The site on this Clostridiaceae hydrogenase formation chaperone, of the HypC/HybG/HupF family, posed a problem of mixed chemistry. Nonpolar side chains from its strands, loops and a helix lay beside serines and glutamates, and a binder had to cover the former without leaving the latter cut off from water or polar partners.

Target sequence: MCLAIPAKIINIDGDYAAVDIMGLESSVNIQLIEKVNVGDYILVHAGCGIQKIDINYFNYLQEVLKEAINSEDSYEG

Starting minibinder, 71 residues: SPPNLSDEQVLLILSMFRAFLEIIKKKGLSERERKAKIRKILRILEWLKENYPSVAEEIQEVYDEYEAELN

Every structure and every effect on binding described here came from a computer model's assessment of the interface, and none was measured.

## Variant 1: Leu5 and Met16

With glutamate in place of Leu5 and tyrosine in place of Met16, the design was expected to be a much weaker binder than its parent sequence, meaning the best design so far. Binder Leu5, in a loop, had rested against target Glu67, while Met16 on helix 1 met target Ile5, Pro6, Leu61 and Leu65. The variant could not be placed reliably. Charge repulsion near Glu67 or a rigid, polar ring in the nonpolar patch could have been responsible.

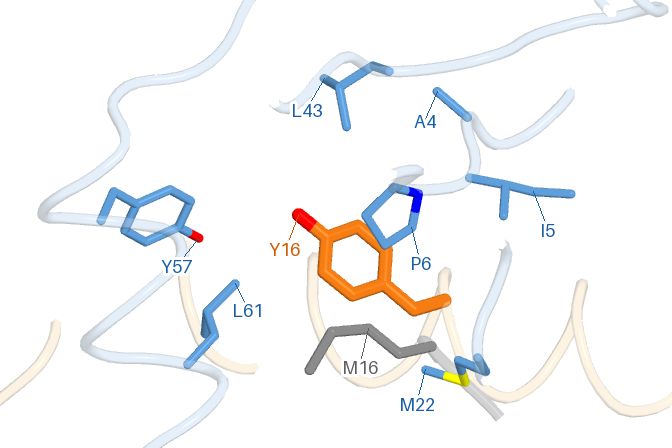
Tyrosine (orange) in place of Met16 (gray), with target residues in blue, including Ile5, Pro6 and Leu61. Here and below, any dashes link polar atoms that lie close in one sampled model; some don't hold up in repeat predictions, and the text doesn't count them.

## Variant 2: Ile13 and Ala19

Arginine in place of Ile13 and tryptophan in place of Ala19 were expected to make a far weaker binder. On helix 1, Ile13 had covered target Val64, and Ala19 had fitted against target Ala4 and Ile5. No dependable complex emerged, perhaps because one change brought charge to a nonpolar contact and the other demanded much more room.

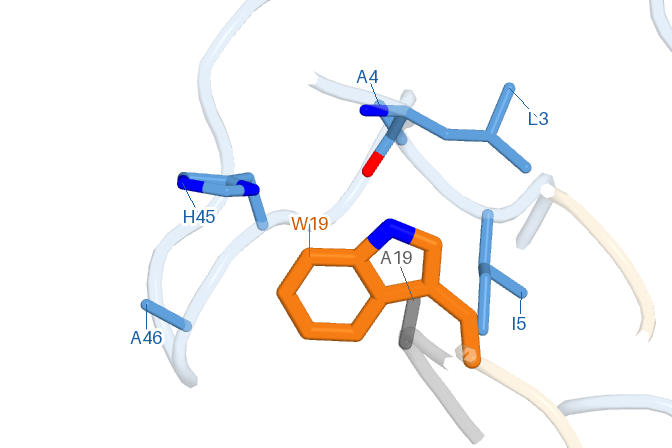
Tryptophan in place of Ala19, with target Leu3, Ala4 and Ile5.

## Variant 3: Lys27 and Trp47

Methionine in place of Lys27, paired with tyrosine in place of Trp47, gave a much weaker predicted binder. Loop residue Lys27 had touched target Leu24 and hydrogen-bonded to the backbone of target Glu25. Trp47 on helix 2 had lain against target Ser71 and Glu72. Methionine cannot donate that hydrogen bond and tyrosine offers less surface, but the uncertain pose left the cause open.

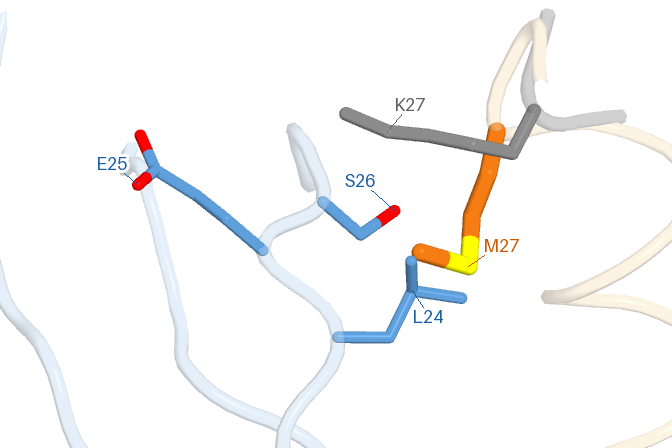
Methionine in place of Lys27, overlaid on the parent's pose, with target Leu24, Glu25 and Ser26.

## Variant 4: Phe17

Tyrosine in place of Phe17 was expected to yield a far weaker binder. This helix 1 ring had pressed against target Leu65, and adding just a hydroxyl left the model unsure where the binder sat. The likely inference was that this nonpolar spot had either no room or no hydrogen-bond partner for it.

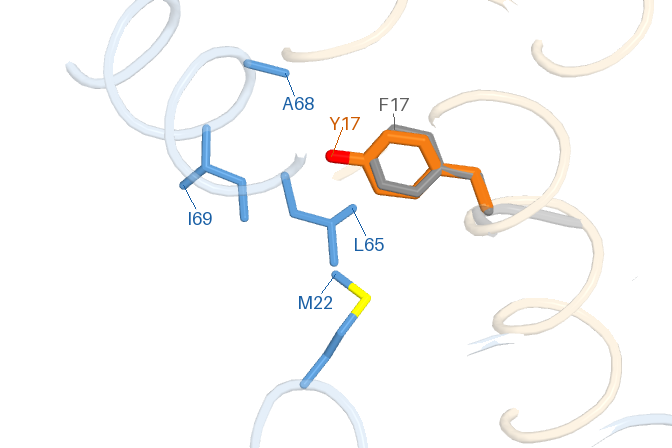
Tyrosine in place of Phe17, overlaid on the parent's pose, with target Met22, Leu65, Ala68 and Ile69.

## Variant 5: Met16, Phe20 and Leu48

The variant with phenylalanine in place of Met16, isoleucine in place of Phe20 and isoleucine in place of Leu48 was expected to be a much weaker binder. Beside Met16's patch, Phe20 on helix 1 had spanned target Ile5, Ile21, Met22 and Leu24, whereas Leu48 on helix 2 only grazed target Ala68. All the replacements were nonpolar, so the loss of a clear pose suggested that shape mattered too.

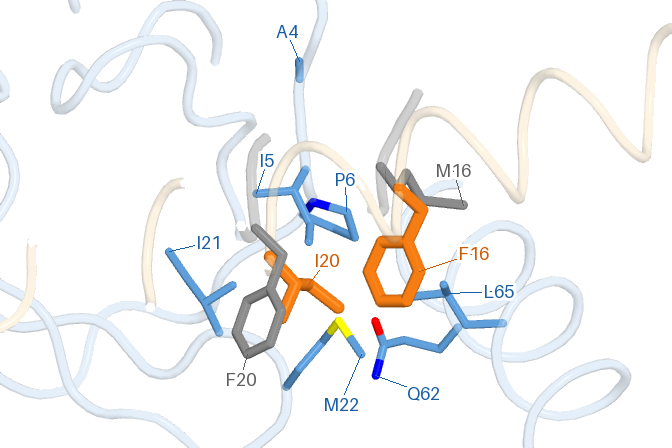
Phenylalanine in place of Met16 and isoleucine in place of Phe20, overlaid on the parent's pose, with target Ile5, Ile21 and Leu65.

## Variant 6: Phe20

Leucine in place of Phe20, on its own, made a far weaker predicted binder. No trustworthy arrangement replaced the ring's contacts around target Ile21 and Met22. The smaller, branched leucine probably could not cover the surface that the flat ring had.

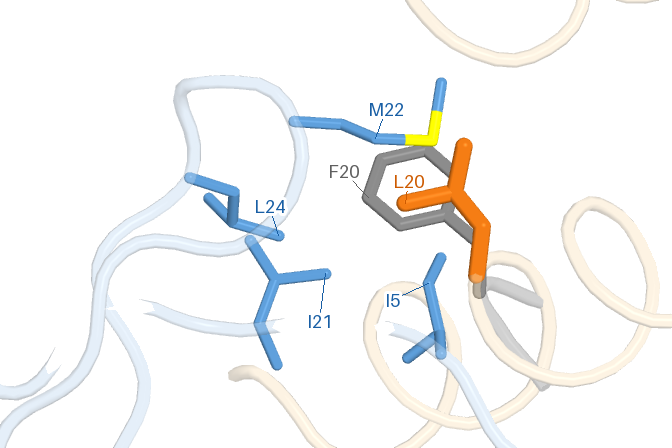
Leucine in place of Phe20, overlaid on the parent's pose, with target Ile5, Ile21, Met22 and Leu24.

## Variant 7: Lys37

Tyrosine in place of Lys37 was expected to give a stronger binder, and this became the parent sequence. The helix 2 position only brushed target Leu24, both before and after. A ring may have suited that leucine better than a charge did, but the contacts did not explain the gain.

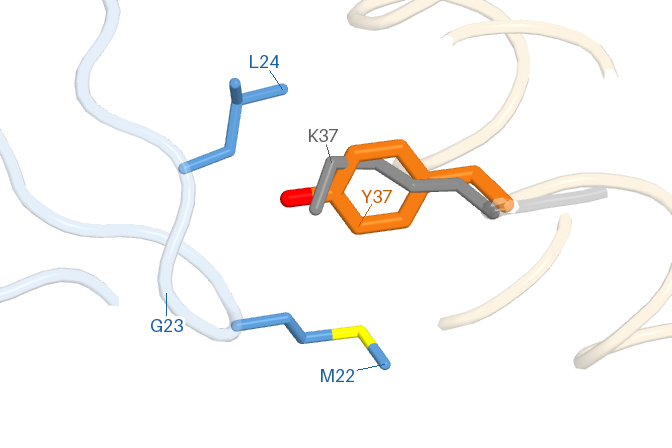
Tyrosine in place of Lys37, with target Met22, Gly23 and Leu24.

## Variant 8: Met16, Phe20 and Ile44

With leucine in place of Met16, alanine in place of Phe20 and leucine in place of Ile44, a much weaker binder was expected. Ile44 on helix 2 had contacted target Ala68, Ile69 and Glu72, and the other two had filled the nonpolar surface around target Ile5. The new placement was unreliable. Losing the Phe20 ring was a plausible cause, though the leucines could have contributed.

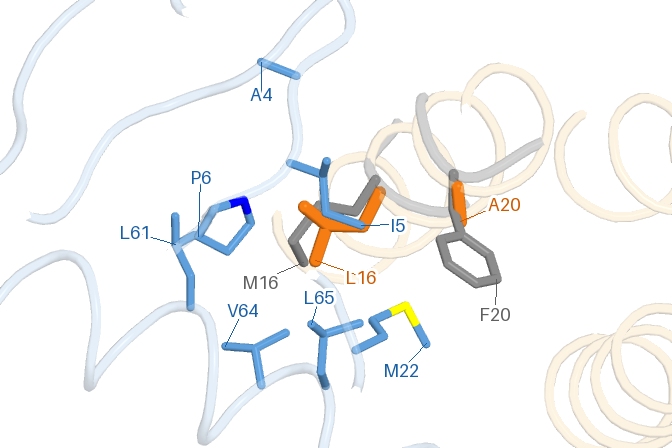
Leucine in place of Met16 and alanine in place of Phe20, overlaid on the parent's pose, with target Ile5, Met22 and Leu65.

## Variant 9: Leu5, Phe20 and Arg43

Isoleucine in place of Leu5, asparagine in place of Phe20 and proline in place of Arg43 produced a far weaker predicted binder. Leu5 had lain against target Glu67 and Ala68, and Arg43 had formed a salt bridge with target Glu72. Proline removes that charge and could have disrupted helix 2, while asparagine offered a polar amide to Phe20's nonpolar partners. The model settled on no clear complex, and these effects could not be separated.

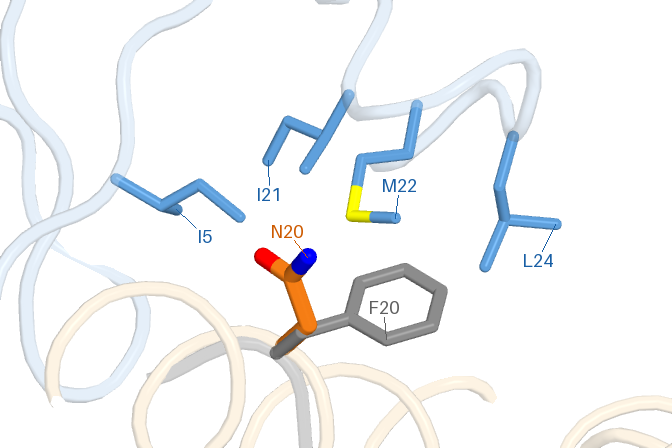
Asparagine in place of Phe20, overlaid on the parent's pose, with target Ile5, Ile21, Met22 and Leu24.

## Variant 10: Leu5, Phe20 and Ile24

Carrying lysine in place of Leu5, tyrosine in place of Phe20 and tyrosine in place of Ile24, this variant was expected to be a much weaker binder. Binder Ile24 on helix 1 had scarcely reached target Leu24. Lysine might have paired with target Glu67, but the pose was doubtful, and the tyrosines may have crowded the nonpolar surface or buried their hydroxyls.

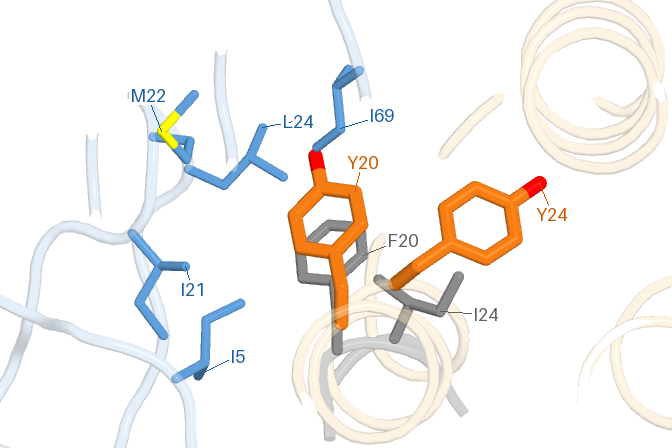
Tyrosines in place of Phe20 and Ile24, with target Ile21, Met22 and Leu24.

## Variant 11: Asn4, Ile23 and Ile44

Arginine in place of Asn4, histidine in place of Ile23 and alanine in place of Ile44 were expected to make a stronger binder, and all were carried forward. Loop residue Arg4 leaned on target Glu67, where asparagine had hydrogen-bonded. His23 on helix 1 kept contact with target Ile21, reached target Ile5 and hydrogen-bonded to target Ser26. Ala44 retained only target Ala68.

Elsewhere, binder Phe17, Ala19 and Leu29 gained target Ile69, Leu3 and Leu24 respectively, while Met16 lost target Ile5 and Lys27 lost its earlier contacts. Histidine's polar ring seemed suited to the edge of the nonpolar patch, but no change was tested alone.

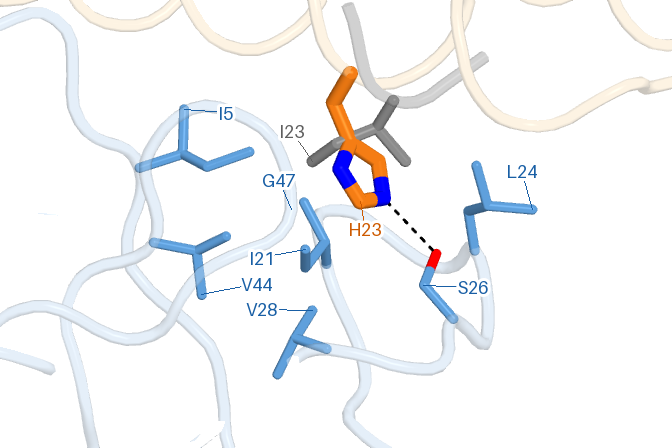
Histidine in place of Ile23, with target Ile5, Ile21 and Ser26.

## Variant 12: Arg18

Glutamine in place of Arg18 left predicted binding about the same and was not kept. Either residue on helix 1 lay against target Leu3, and binder Lys26 newly met target Ala46. The Leu3 contact apparently did not need a positive charge.

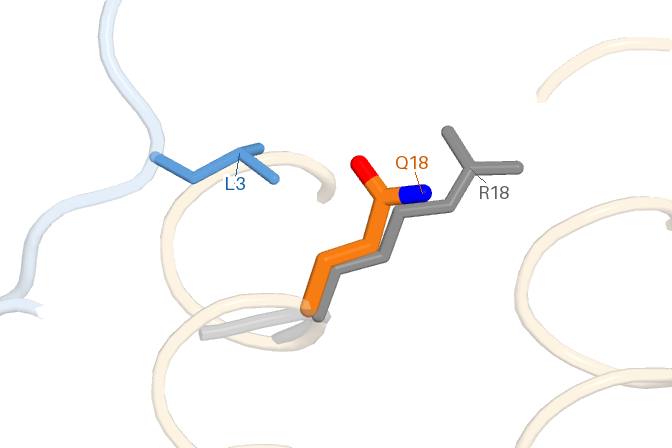
Glutamine in place of Arg18, with target Leu3.

## Variant 13: Leu12 and Lys40

With phenylalanine in place of Leu12 and arginine in place of Lys40, the design was expected to be a far weaker binder. Leu12 on helix 1 had sat against target Leu61, while Lys40 on helix 2 only skimmed target Ile69. Crowding by the new ring seemed the likelier cause, though there was no reliable structure to confirm it.

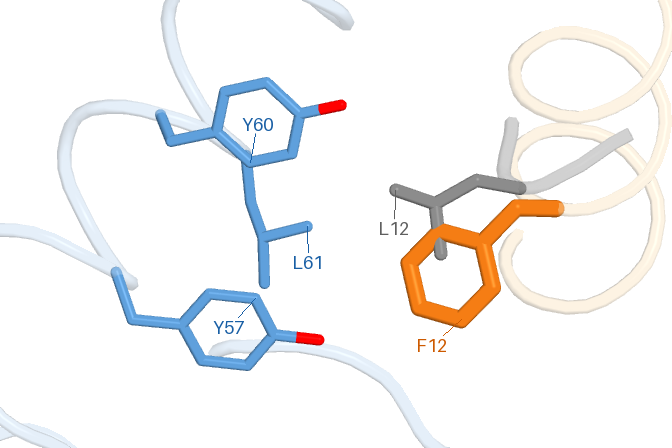
Phenylalanine in place of Leu12, with target Tyr57, Tyr60 and Leu61.

## Variant 14: Gln9, Ala19 and Ala44

Leucine in place of Gln9, with methionines in place of Ala19 and Ala44, gave a much weaker predicted binder. Gln9 on helix 1 had hydrogen-bonded to target Tyr60 and touched target Val64. Ala19 had nestled against target Leu3, Ala4 and Ile5, and Ala44 against target Ala68. Either the lost hydrogen bond or the added bulk could explain why the pose became uncertain.

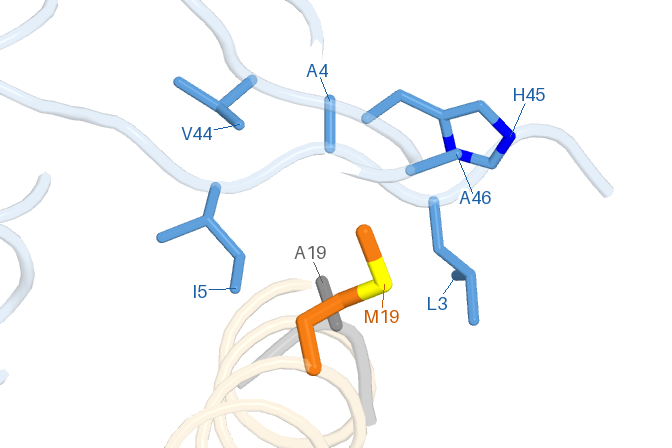
Methionine in place of Ala19, with target Leu3, Ala4 and Ile5.

## Variant 15: Ile13 and Trp47

With alanine in place of Ile13 and glycine in place of Trp47, a stronger binder was expected, and both changes entered the parent sequence. Ile13 had contacted target Val64 and Ala68, and Trp47 target Ala68 and Ser71. Their replacements hardly reached the target. However, binder Leu5 and Phe17 gained target Ala68 as Ala44 lost it, and Met16 gained target Val64. Removing bulk may have let the target helix settle closer, despite glycine's usual cost to helix stability.

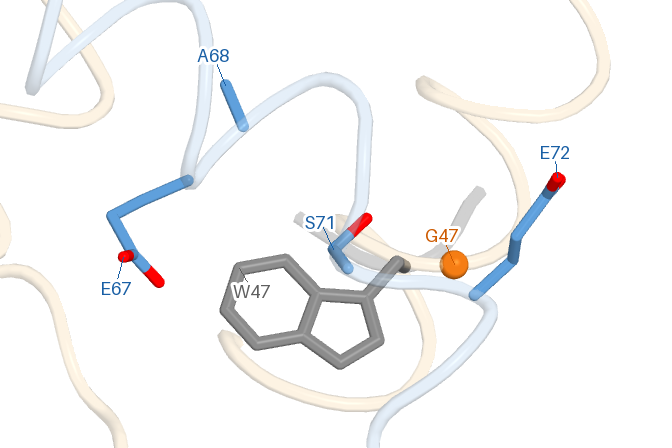
Glycine in place of Trp47, with target Ala68, Ser71 and Glu72.

## Variant 16: Ser6, Lys26 and Glu50

Threonine in place of Ser6, alanine in place of Lys26 and lysine in place of Glu50 were expected to give a comparable binder, so the parent sequence stood. Positions 6, in a loop, and 50, on helix 2, had no consistent target contact before or after. Lys26 on helix 1 gave up only a glancing touch on target Ala46, which probably contributed little.

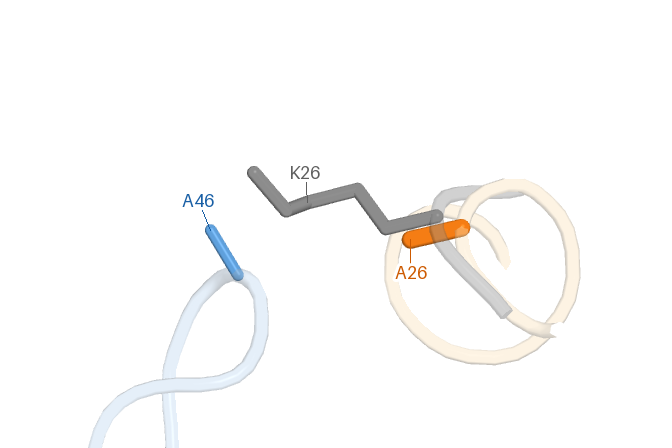
Alanine in place of Lys26, with target Ala46.

## The resulting design

Variant 15 was the best overall and was expected to be a far stronger binder than the starting design. It carried the changes to Arg4, Ala13, His23, Tyr37, Ala44 and Gly47, and its interface was predicted with confidence.

Final sequence: SPPRLSDEQVLLALSMFRAFLEHIKKKGLSERERKAYIRKILRALEGLKENYPSVAEEIQEVYDEYEAELN

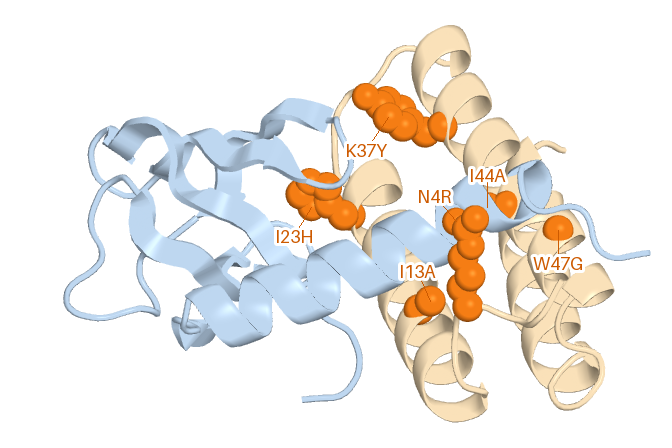
The whole final complex, with the target pale blue, the binder pale orange and side chains that differ from the start as orange spheres.

The predictions favored a nonpolar face on binder helix 1, with phenylalanine at 17 against target Met22, Leu65, Ala68 and Ile69, and at 20 against target Ile5, Ile21 and Met22. Leu12, flexible Met16 and small Ala19 completed that face, although they were only changed in combinations. Around it, the favored design used Gln9 and His23 to hydrogen-bond to target Tyr60 and Ser26, Tyr37 beside target Leu24, and small residues at 13, 44 and 47 facing the target helix.

The predictions argued most directly against a hydroxyl on the ring at binder position 17 and against leucine in place of Phe20. Less directly, they disfavored other replacements at 20 or 16, extra bulk at 12 or 19, charge at 13 and proline within helix 2.